The surface this nanobody covers is a stretch of β-strands and their flanking loops on a plasmid maintenance system killer protein from Corynebacterium. It mixes charged side chains with hydrophobic ones.

Target sequence: MEFRRNSLRRFHTNGVPPKYIPPELRAAARRKLVMIARATNINDLRIPPANHLERLSGNLDGYYSIRVNAQWRIIFIWTEKGAVDVEFTDYHH

Starting nanobody: QVQLVESGGGLVQPGGSLRLSCAASGSTFKINNMGWYRQAPGKQRELVAHIFKDGATAYADSVKGRFTISRDNAKNTVYLQMNSLKPEDTAVYYCNEKRTLPGGDGYSFRGFKSSWGQGTQVTVSS

In silico complex, binder last:
């Protein structure tokens, strides 16, 4: 699993939270990162349904996302090496 | 502003080869991730290959071992070498640039940008 930013990689591996992730979401975000790291097929991420796995369009065409809450998502590209370009983002219209 | 122009598509028989090129105009090419996507009629656009700004690569399972993505930062060009072509590879192939997010407070969805080319047709027909 490859990350867009070193701070998110460190959060996944060492538990050191980056400042941009709200404190109340850090536990949930880390659990979702573990789910992505363990997935062997993109469809593994449809469970639990609350992930709301979707393919994105527009500026993020080519990405998948799973939700952390109503506003925040983890986005990534899915490849033979698993998830790459992994990022935590504020998805707000 | 980045503009992407694909070339090298065409008609080829199964087992044949093609090399696609994507010329990028813009001062940020070498710091951005690039990719190739394809869309067959009636299907969603799908990843083919991705190349990171540092040169690391990743592929869709369906093309692994047959396709190779590369970049030439001096020419602002991304290539896709396609070997052992199959009828299921028939699609319009698009070049894509994904900008790296700026540091600091640029983490919103609206801070993610990508650019797409117009596409080049690849037809693999028996």
């Amino acid at each position: 699993m490859e990350f867009r930013r070193n701070s998110l990689r460190r959060f996944h591996t060492n538990g050191v939270p980056p400042k941009y992730i709200p404190p109340e979401l850090r536990a949930a975000a880390r659990r979702k990162l573990v789910m992505i790291a363990r997935a062997t097929n993109i469809n593994d991420l449809r469970i639990p349904p609350a992930n709301h796995l979707e393919r994105l369009s527009g500026n993020l065409d080519g990405y998948y996302s799973i939700r952390v809450n109503a506003q925040w998502r983890i986005i990534f590209i899915w490849t033979e090496k698993g998830a790459v370009d992994v990022e935590f983002t504020d998805y707000h219209h | 502003q980045v503009q992407l122009v694909e070339s090298g598509g065409g008609l080829v028989q199964p087992g044949g080869s093609l090399r696609l090129s994507c010329a990028a105009s813009g001062s940020t090419f070498k710091i951005n991730n690039m990719g190739w996507y394809r869309q067959a009629p009636g299907k969603q656009r799908e990843l083919v290959a991705h190349i990171f700004k540092d040169g690391a690569t990743a592929y869709a399972d369906s093309v692994k071992g047959r396709f190779t993505i590369s970049r030439d930062n001096a020419k602002n060009t991304v290539y896709l070498q396609m070997n052992s072509l199959k009828p299921e590879d028939t699609a319009v192939y698009y070049c894509n640039e994904k900008r790296t997010l700026p540091g600091g407070d640029g983490y919103s969805f609206r801070g993610f940008k990508s650019s797409w080319g117009q596409g080049t047709q690849v037809t693999v027909s028996s």

Nothing here is measured at the bench: every structure and outcome comes from a model that predicts structures. Each candidate carries one or two replacements and is compared with the reference, the best design up to that point. Residues are numbered sequentially along each chain, not by an antibody scheme, and replacements are always in the binder.

The first candidate makes Y107K and F109P in CDR3, and it is inferior by the score. The model cannot place either it or the starting design reliably on the target, so there are no trustworthy contacts to explain the difference. The starting design remains the reference.

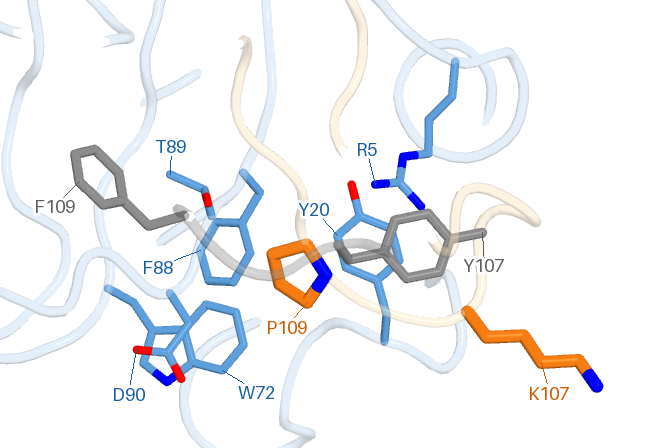
Y107K and F109P near target R5, Y20, T89 and D90, with the old binder laid onto the new pose; in close-ups, old side chains are gray, new ones orange and target residues blue. The close-ups each come from a single predicted structure, whose polar contacts are dashed; the text follows the consensus of the predictions, so the two can differ.

With T57P in CDR2 and G103T in CDR3, the modelled interface improves. The binder now has a defined pose, although P57 only grazes target K81 and T103 makes no consistent contact. Both replacements restrict backbone freedom, so they may help by shaping the loops, but their contributions cannot be separated. This candidate becomes the reference.

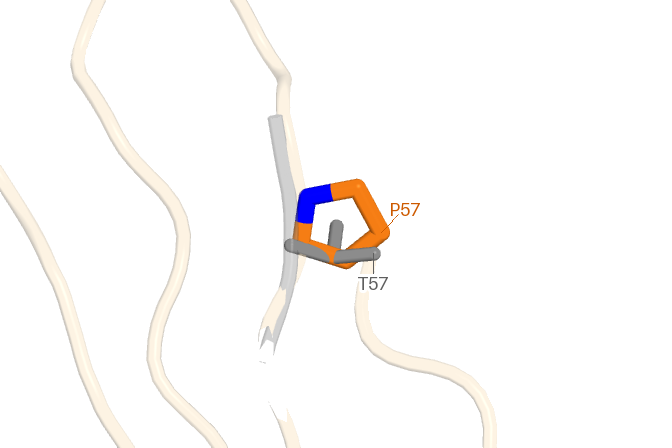
T57P, with no target residue close enough to be drawn.

T100V and F109I, both in CDR3, are predicted to stabilize the complex. Position 100 trades a hydrogen bond to target R4 for packing against it. Like the phenylalanine before it, I109 lies against target L60 and Y91 and pairs its backbone with D90, but it packs on T89 instead of hydrogen-bonding to it. Binder F112 also moves from R4 to T89. A closer nonpolar fit may explain the gain, though neither replacement is tested alone. Both are carried forward.

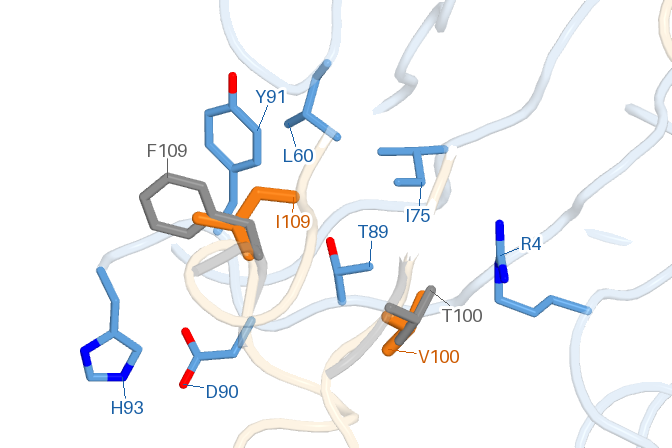
T100V and F109I among target R4, L60, T89, D90 and Y91.

Combining N33Y in CDR1 with S108N in CDR3 gives a design that is less likely to bind, by the model. Y33 presses against target R4 and D85, which the asparagine only skims, while N108 stays at the margin near D90 and H92. Binder F52 loses its packing on target E2. The larger ring may disturb its neighbors, so added contact need not mean a better fit. The reference is unchanged.

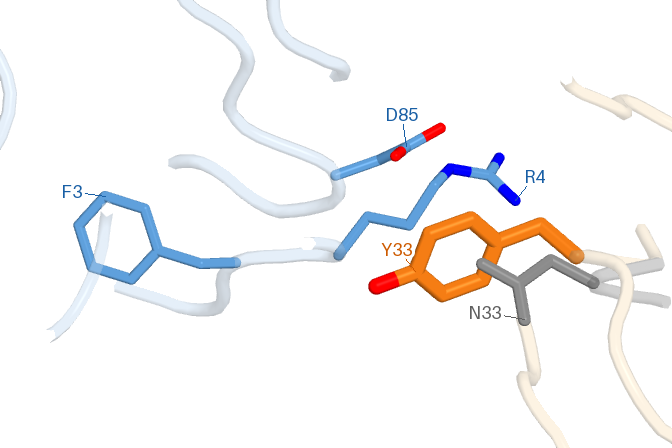
N33Y beside target F3, R4 and D85.

Next come P57E in CDR2 and I109L in CDR3, and the modelled interface deteriorates sharply. E57 makes only glancing contact with target K81, with no salt bridge. L109 still reaches L60, T89 and Y91 but loses the backbone pairing with D90, and binder F112 comes away from E87 and T89. Leucine branches farther from the backbone than isoleucine, which could reposition the loop, but losing the proline may also matter. Neither is kept.

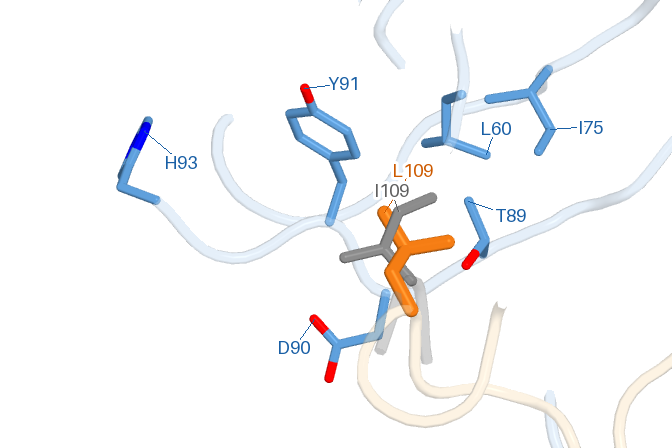
I109L near target L60, T89, D90 and Y91.

F52L in CDR2 together with Y107F in CDR3 leaves the score essentially level. The smaller L52 gives up packing on target V84 and only brushes E2. F107 keeps the contact with Y20 and the backbone pairing with D90, exchanging W72 for R5. Neither the ring at 52 nor the hydroxyl at 107 appears essential, and the reference stands.

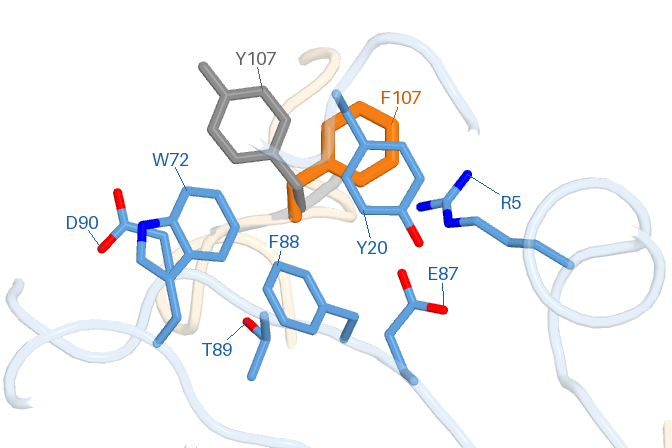
Y107F near target R5, Y20, W72 and D90.

The pairing of N33M in CDR1 and Y59H in CDR2 is predicted to destabilize the complex. The pose shifts, and M33 packs on target I77, away from R4 and D85. H59 hydrogen-bonds to E80, but the backbone-to-backbone bond that Y59 makes there is gone. In the framework, binder Y37 moves from target G62 to D61, and Q44 loses R55. The new contacts apparently do not repay the rearrangement, so both replacements are dropped.

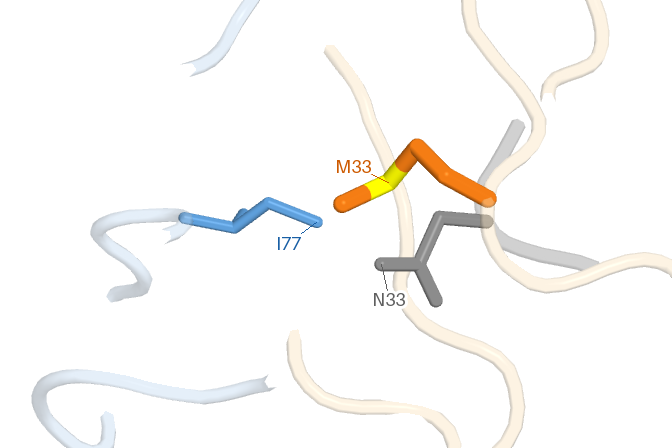
N33M beside target I77, with the old binder laid onto the new pose.

On its own, I109P in CDR3 is far inferior by the score. Proline retains packing on target Y91 but loses L60, T89 and the backbone bond to D90. It has no amide hydrogen to donate, and its ring cannot reach as far as isoleucine, so it probably fails at both jobs this position performs. I109 stays.

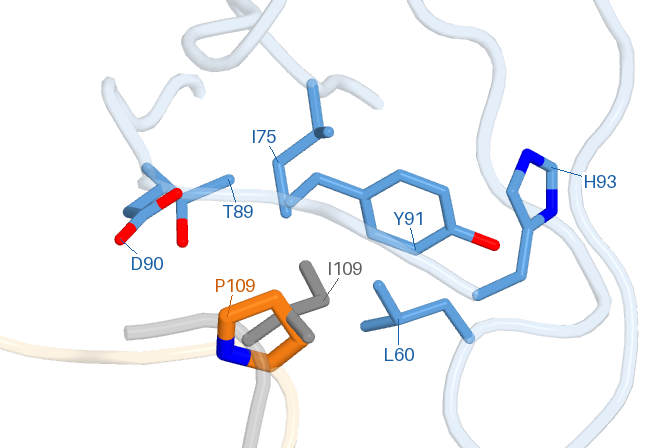
I109P near target L60, T89, D90 and Y91.

The single replacement F52N in CDR2 makes the nanobody more likely to bind, by the model. Where phenylalanine packs on target E2 and V84, asparagine hydrogen-bonds to E2, and an amide is plausibly a better partner for that carboxylate. In CDR3, the backbones of Y107 and I109 gain hydrogen bonds to target T89, although F112 loses its packing there. This candidate is the new reference.

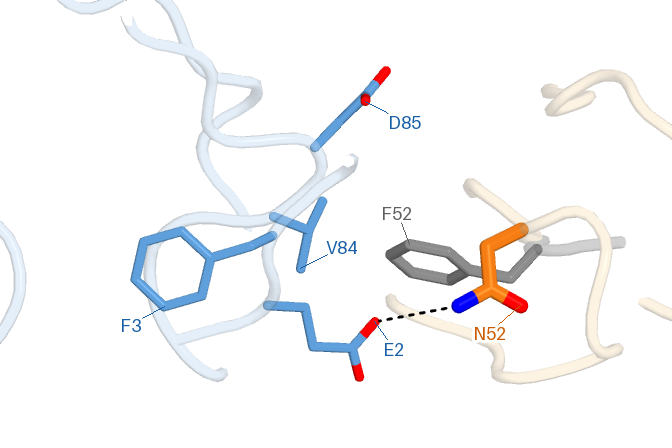
F52N near target E2, V84 and D85.

G106P and Y107I, neighbors in CDR3, produce no appreciable change in the modelled interface's quality. P106 exchanges glycine's backbone bond to target R5 for packing on Y20 and W72. I107 still lies against R5 but loses Y20 and the backbone bonds to T89 and D90. Framework R45 gains a salt bridge with target D61. Gains and losses seem to cancel, and the reference is retained.

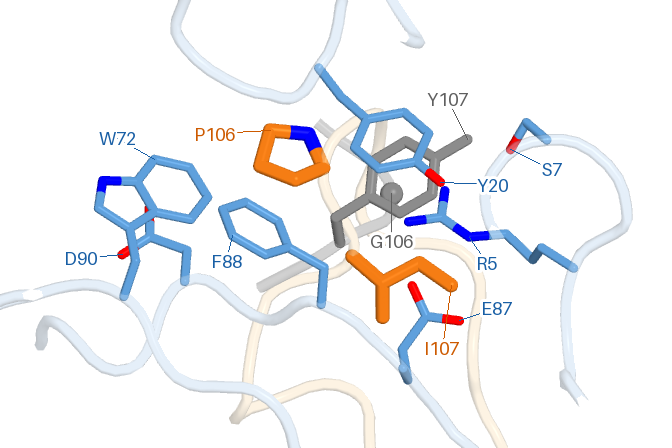
G106P and Y107I near target R5, Y20, W72 and D90.

N33K in CDR1 is predicted to destabilize the complex severely. In the current reference, N33 hydrogen-bonds to target D85. Lysine forms a salt bridge with that aspartate, but it also brings positive charge close to target R4. Repulsion and extra length probably outweigh the ion pair, a reminder to check every charge around a site. The asparagine remains.

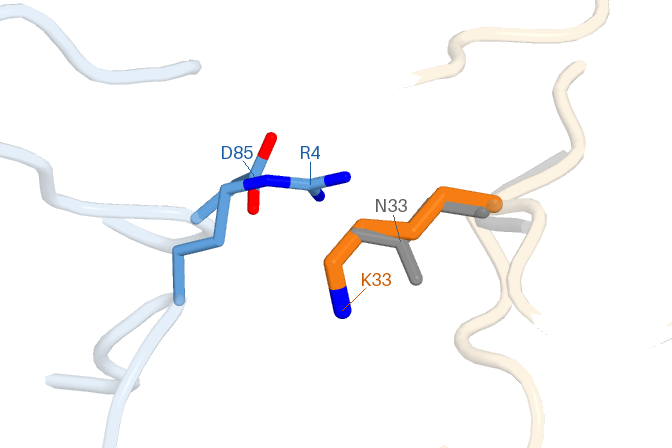
K33 from the N33K replacement, with target R4 and D85.

When N52F in CDR2 is joined by G106T in CDR3, the design is much less likely to bind, by the model. The restored phenylalanine packs on target V84 but forfeits the hydrogen bond to E2, and binder N33 and P57 lose their bonds to D85 and K81. T106 gives up the backbone bond to R5 for only faint contacts. The result agrees with the earlier preference for N52, though threonine may add to the loss. Neither is adopted.

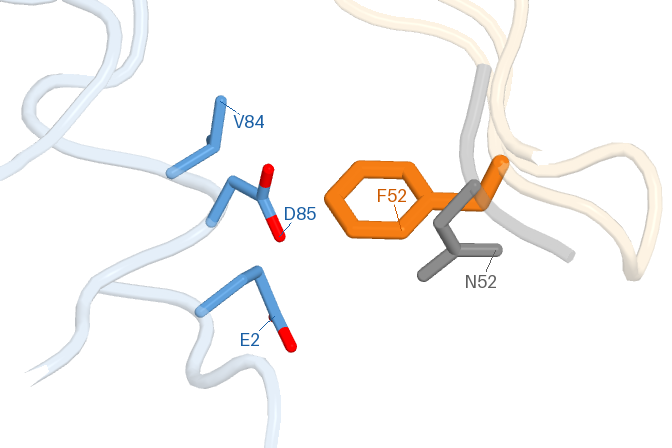
N52F near target E2, V84 and D85.

Y107W and S114Q in CDR3 cause a steep deterioration of the modelled interface. W107 preserves the backbone bonds to target T89 and D90 but packs on R5 and E87 instead of R5 and Y20. Q114 reaches the backbone of target N59 and D61, replacing serine's own backbone bond to N59. Meanwhile binder K98 loses its bond to D61, and G106 its bond to R5. Either larger side chain could be displacing its neighbors, and the reference holds.

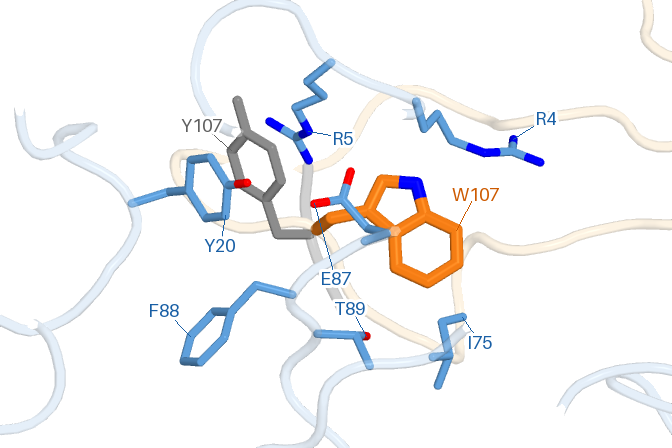
Y107W near target R5, Y20, E87 and T89.

Y107I alone is neither superior nor inferior by the score. Isoleucine packs on target Y20 and W72 and keeps the backbone pairing with D90, while losing R5 and the bond to T89. The salt bridge from binder R45 to target D61 appears again. This CDR3 position evidently does not need an aromatic ring, but with no gain, Y107 stays.

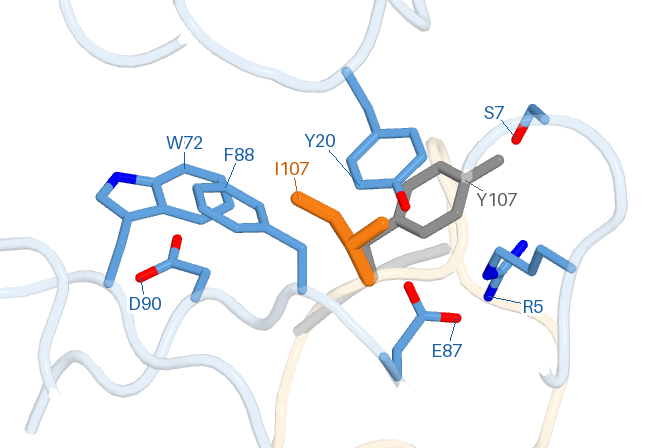
Y107I near target R5, Y20, W72 and D90.

A58S in CDR2 and R110H in CDR3 are predicted to leave the stability of the complex about where it is. Serine packs on target T79 and K81 just as alanine does. Position 110 remains peripheral, skimming H92 instead of H93. Binder K98 adds a backbone bond to target R4, but the replacements change little locally, and neither is carried forward.

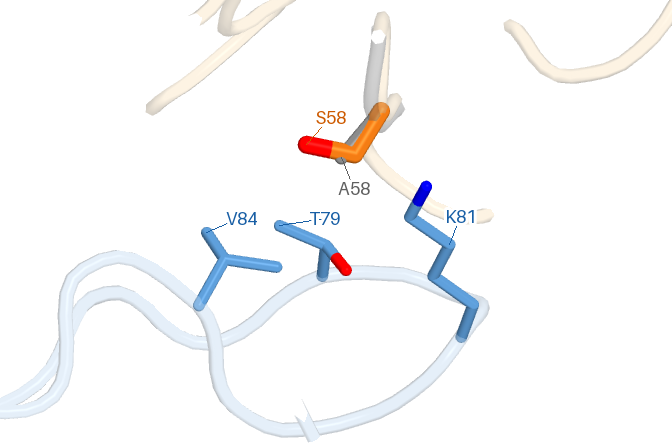
A58S beside target T79, K81 and V84.

With D105G and Y107I in CDR3, binding is about as likely as before, by the model. Glycine removes a negative charge near target D90 and only grazes Y20. I107 keeps R5 and the D90 pairing but loses Y20 and the bond to T89, which I109 also loses. Any relief of repulsion seems small or offset, so the reference persists.

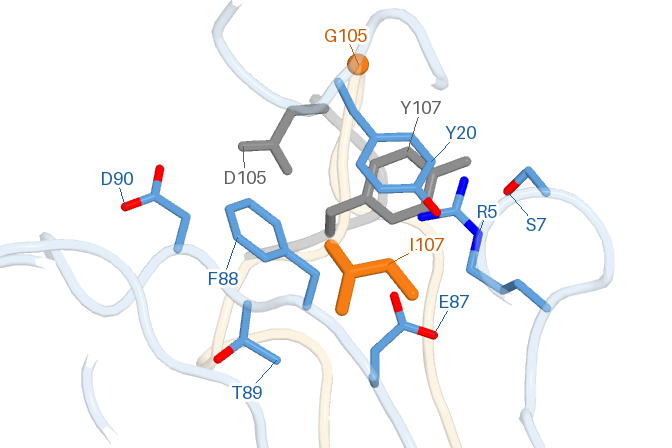
D105G and Y107I near target R5, Y20, T89 and D90.

Taken by itself, D105G again ties with the reference by the score. The charge near target D90 disappears, G105 has no lasting contact, and binder R45 forms its salt bridge with target D61. The apparent repulsion therefore seems to cost little, perhaps because water screens it. D105 is left in place.

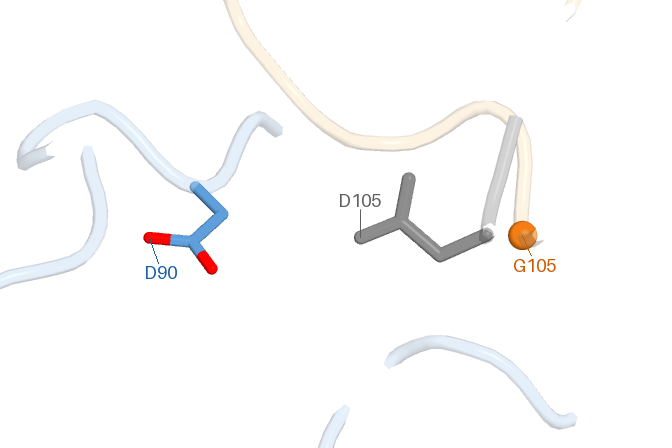
D105G beside target D90.

The CDR3 pair R110P and S114L is predicted to be strongly destabilizing. P110 packs on target R5 and Y20, whereas the arginine merely brushes H93. L114 packs on N59, L60 and Y63 but lacks serine's backbone bond to N59. The whole pose shifts: binder Y37 leaves target G62, H50 leaves I77, and K98 loses its bond to D61. A reshaped loop or excess bulk at 114 could be responsible, and both replacements are discarded.

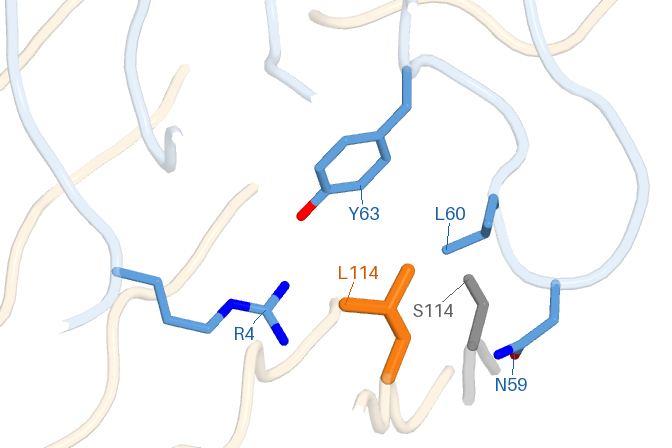
S114L near target R4, N59, L60 and Y63.

P57L in CDR2 with Y107F in CDR3 is markedly inferior by the score. L57 loses proline's backbone bond to target K81 and finds no stable partner. Binder H50 slips off target I77, and binder D61 approaches the like charge of target E80. Since F107 preserves the tyrosine's contacts and is tolerated in an earlier candidate, P57L is the likelier cause, though it is not isolated. The reference is kept.

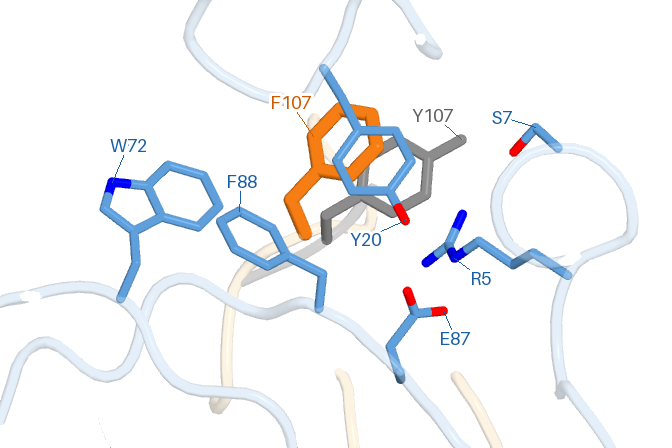
Y107F near target R5, Y20, W72 and E87.

The best design overall is the reference established by F52N, which also carries T57P, T100V, G103T and F109I. It is far superior to the start by the score, and its interface is predicted with confidence.

Final nanobody: QVQLVESGGGLVQPGGSLRLSCAASGSTFKINNMGWYRQAPGKQRELVAHINKDGAPAYADSVKGRFTISRDNAKNTVYLQMNSLKPEDTAVYYCNEKRVLPTGDGYSIRGFKSSWGQGTQVTVSS

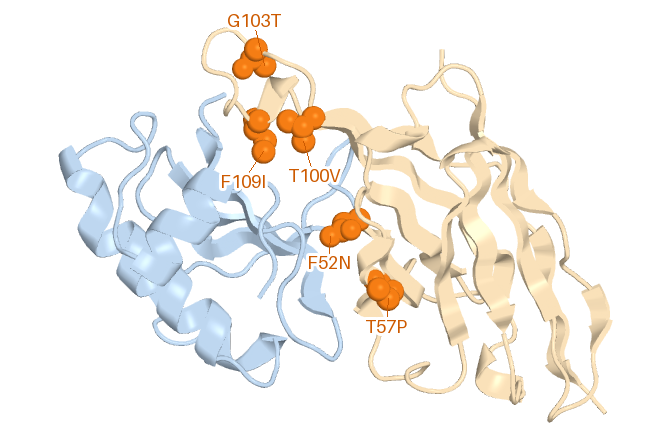
The final complex, with the target pale blue, the binder pale orange and side chains that differ from the start as orange spheres.

The predictions favor a CDR3 that runs along target T89 and D90, making backbone hydrogen bonds through binder positions 107 and 109. At 109 they favor isoleucine, packed against target L60, T89 and Y91, with F112 nearby on L60, I75 and E87. Position 107 accepts tyrosine, isoleucine or apparently phenylalanine beside target R5 and Y20. V100 packs on target R4, while K98 and a small serine at 114 hold the target loop containing N59 and D61.

In the other loops, the model prefers short, neutral hydrogen-bonding side chains facing the target's acids: N52 for E2 and N33 for D85. It also favors keeping P57, whose backbone and that of Y59 bond to target K81 and E80, while binder H50 and framework L47 cover target I77.

The clearest things to avoid are proline at 109, lysine at 33 and a return to phenylalanine at 52. Other long side chains at 33, larger ones at 114, leucine at 109 and loss of P57 are also suspect, though that evidence comes only from paired replacements. Removing the charge at 105 brings no predicted benefit.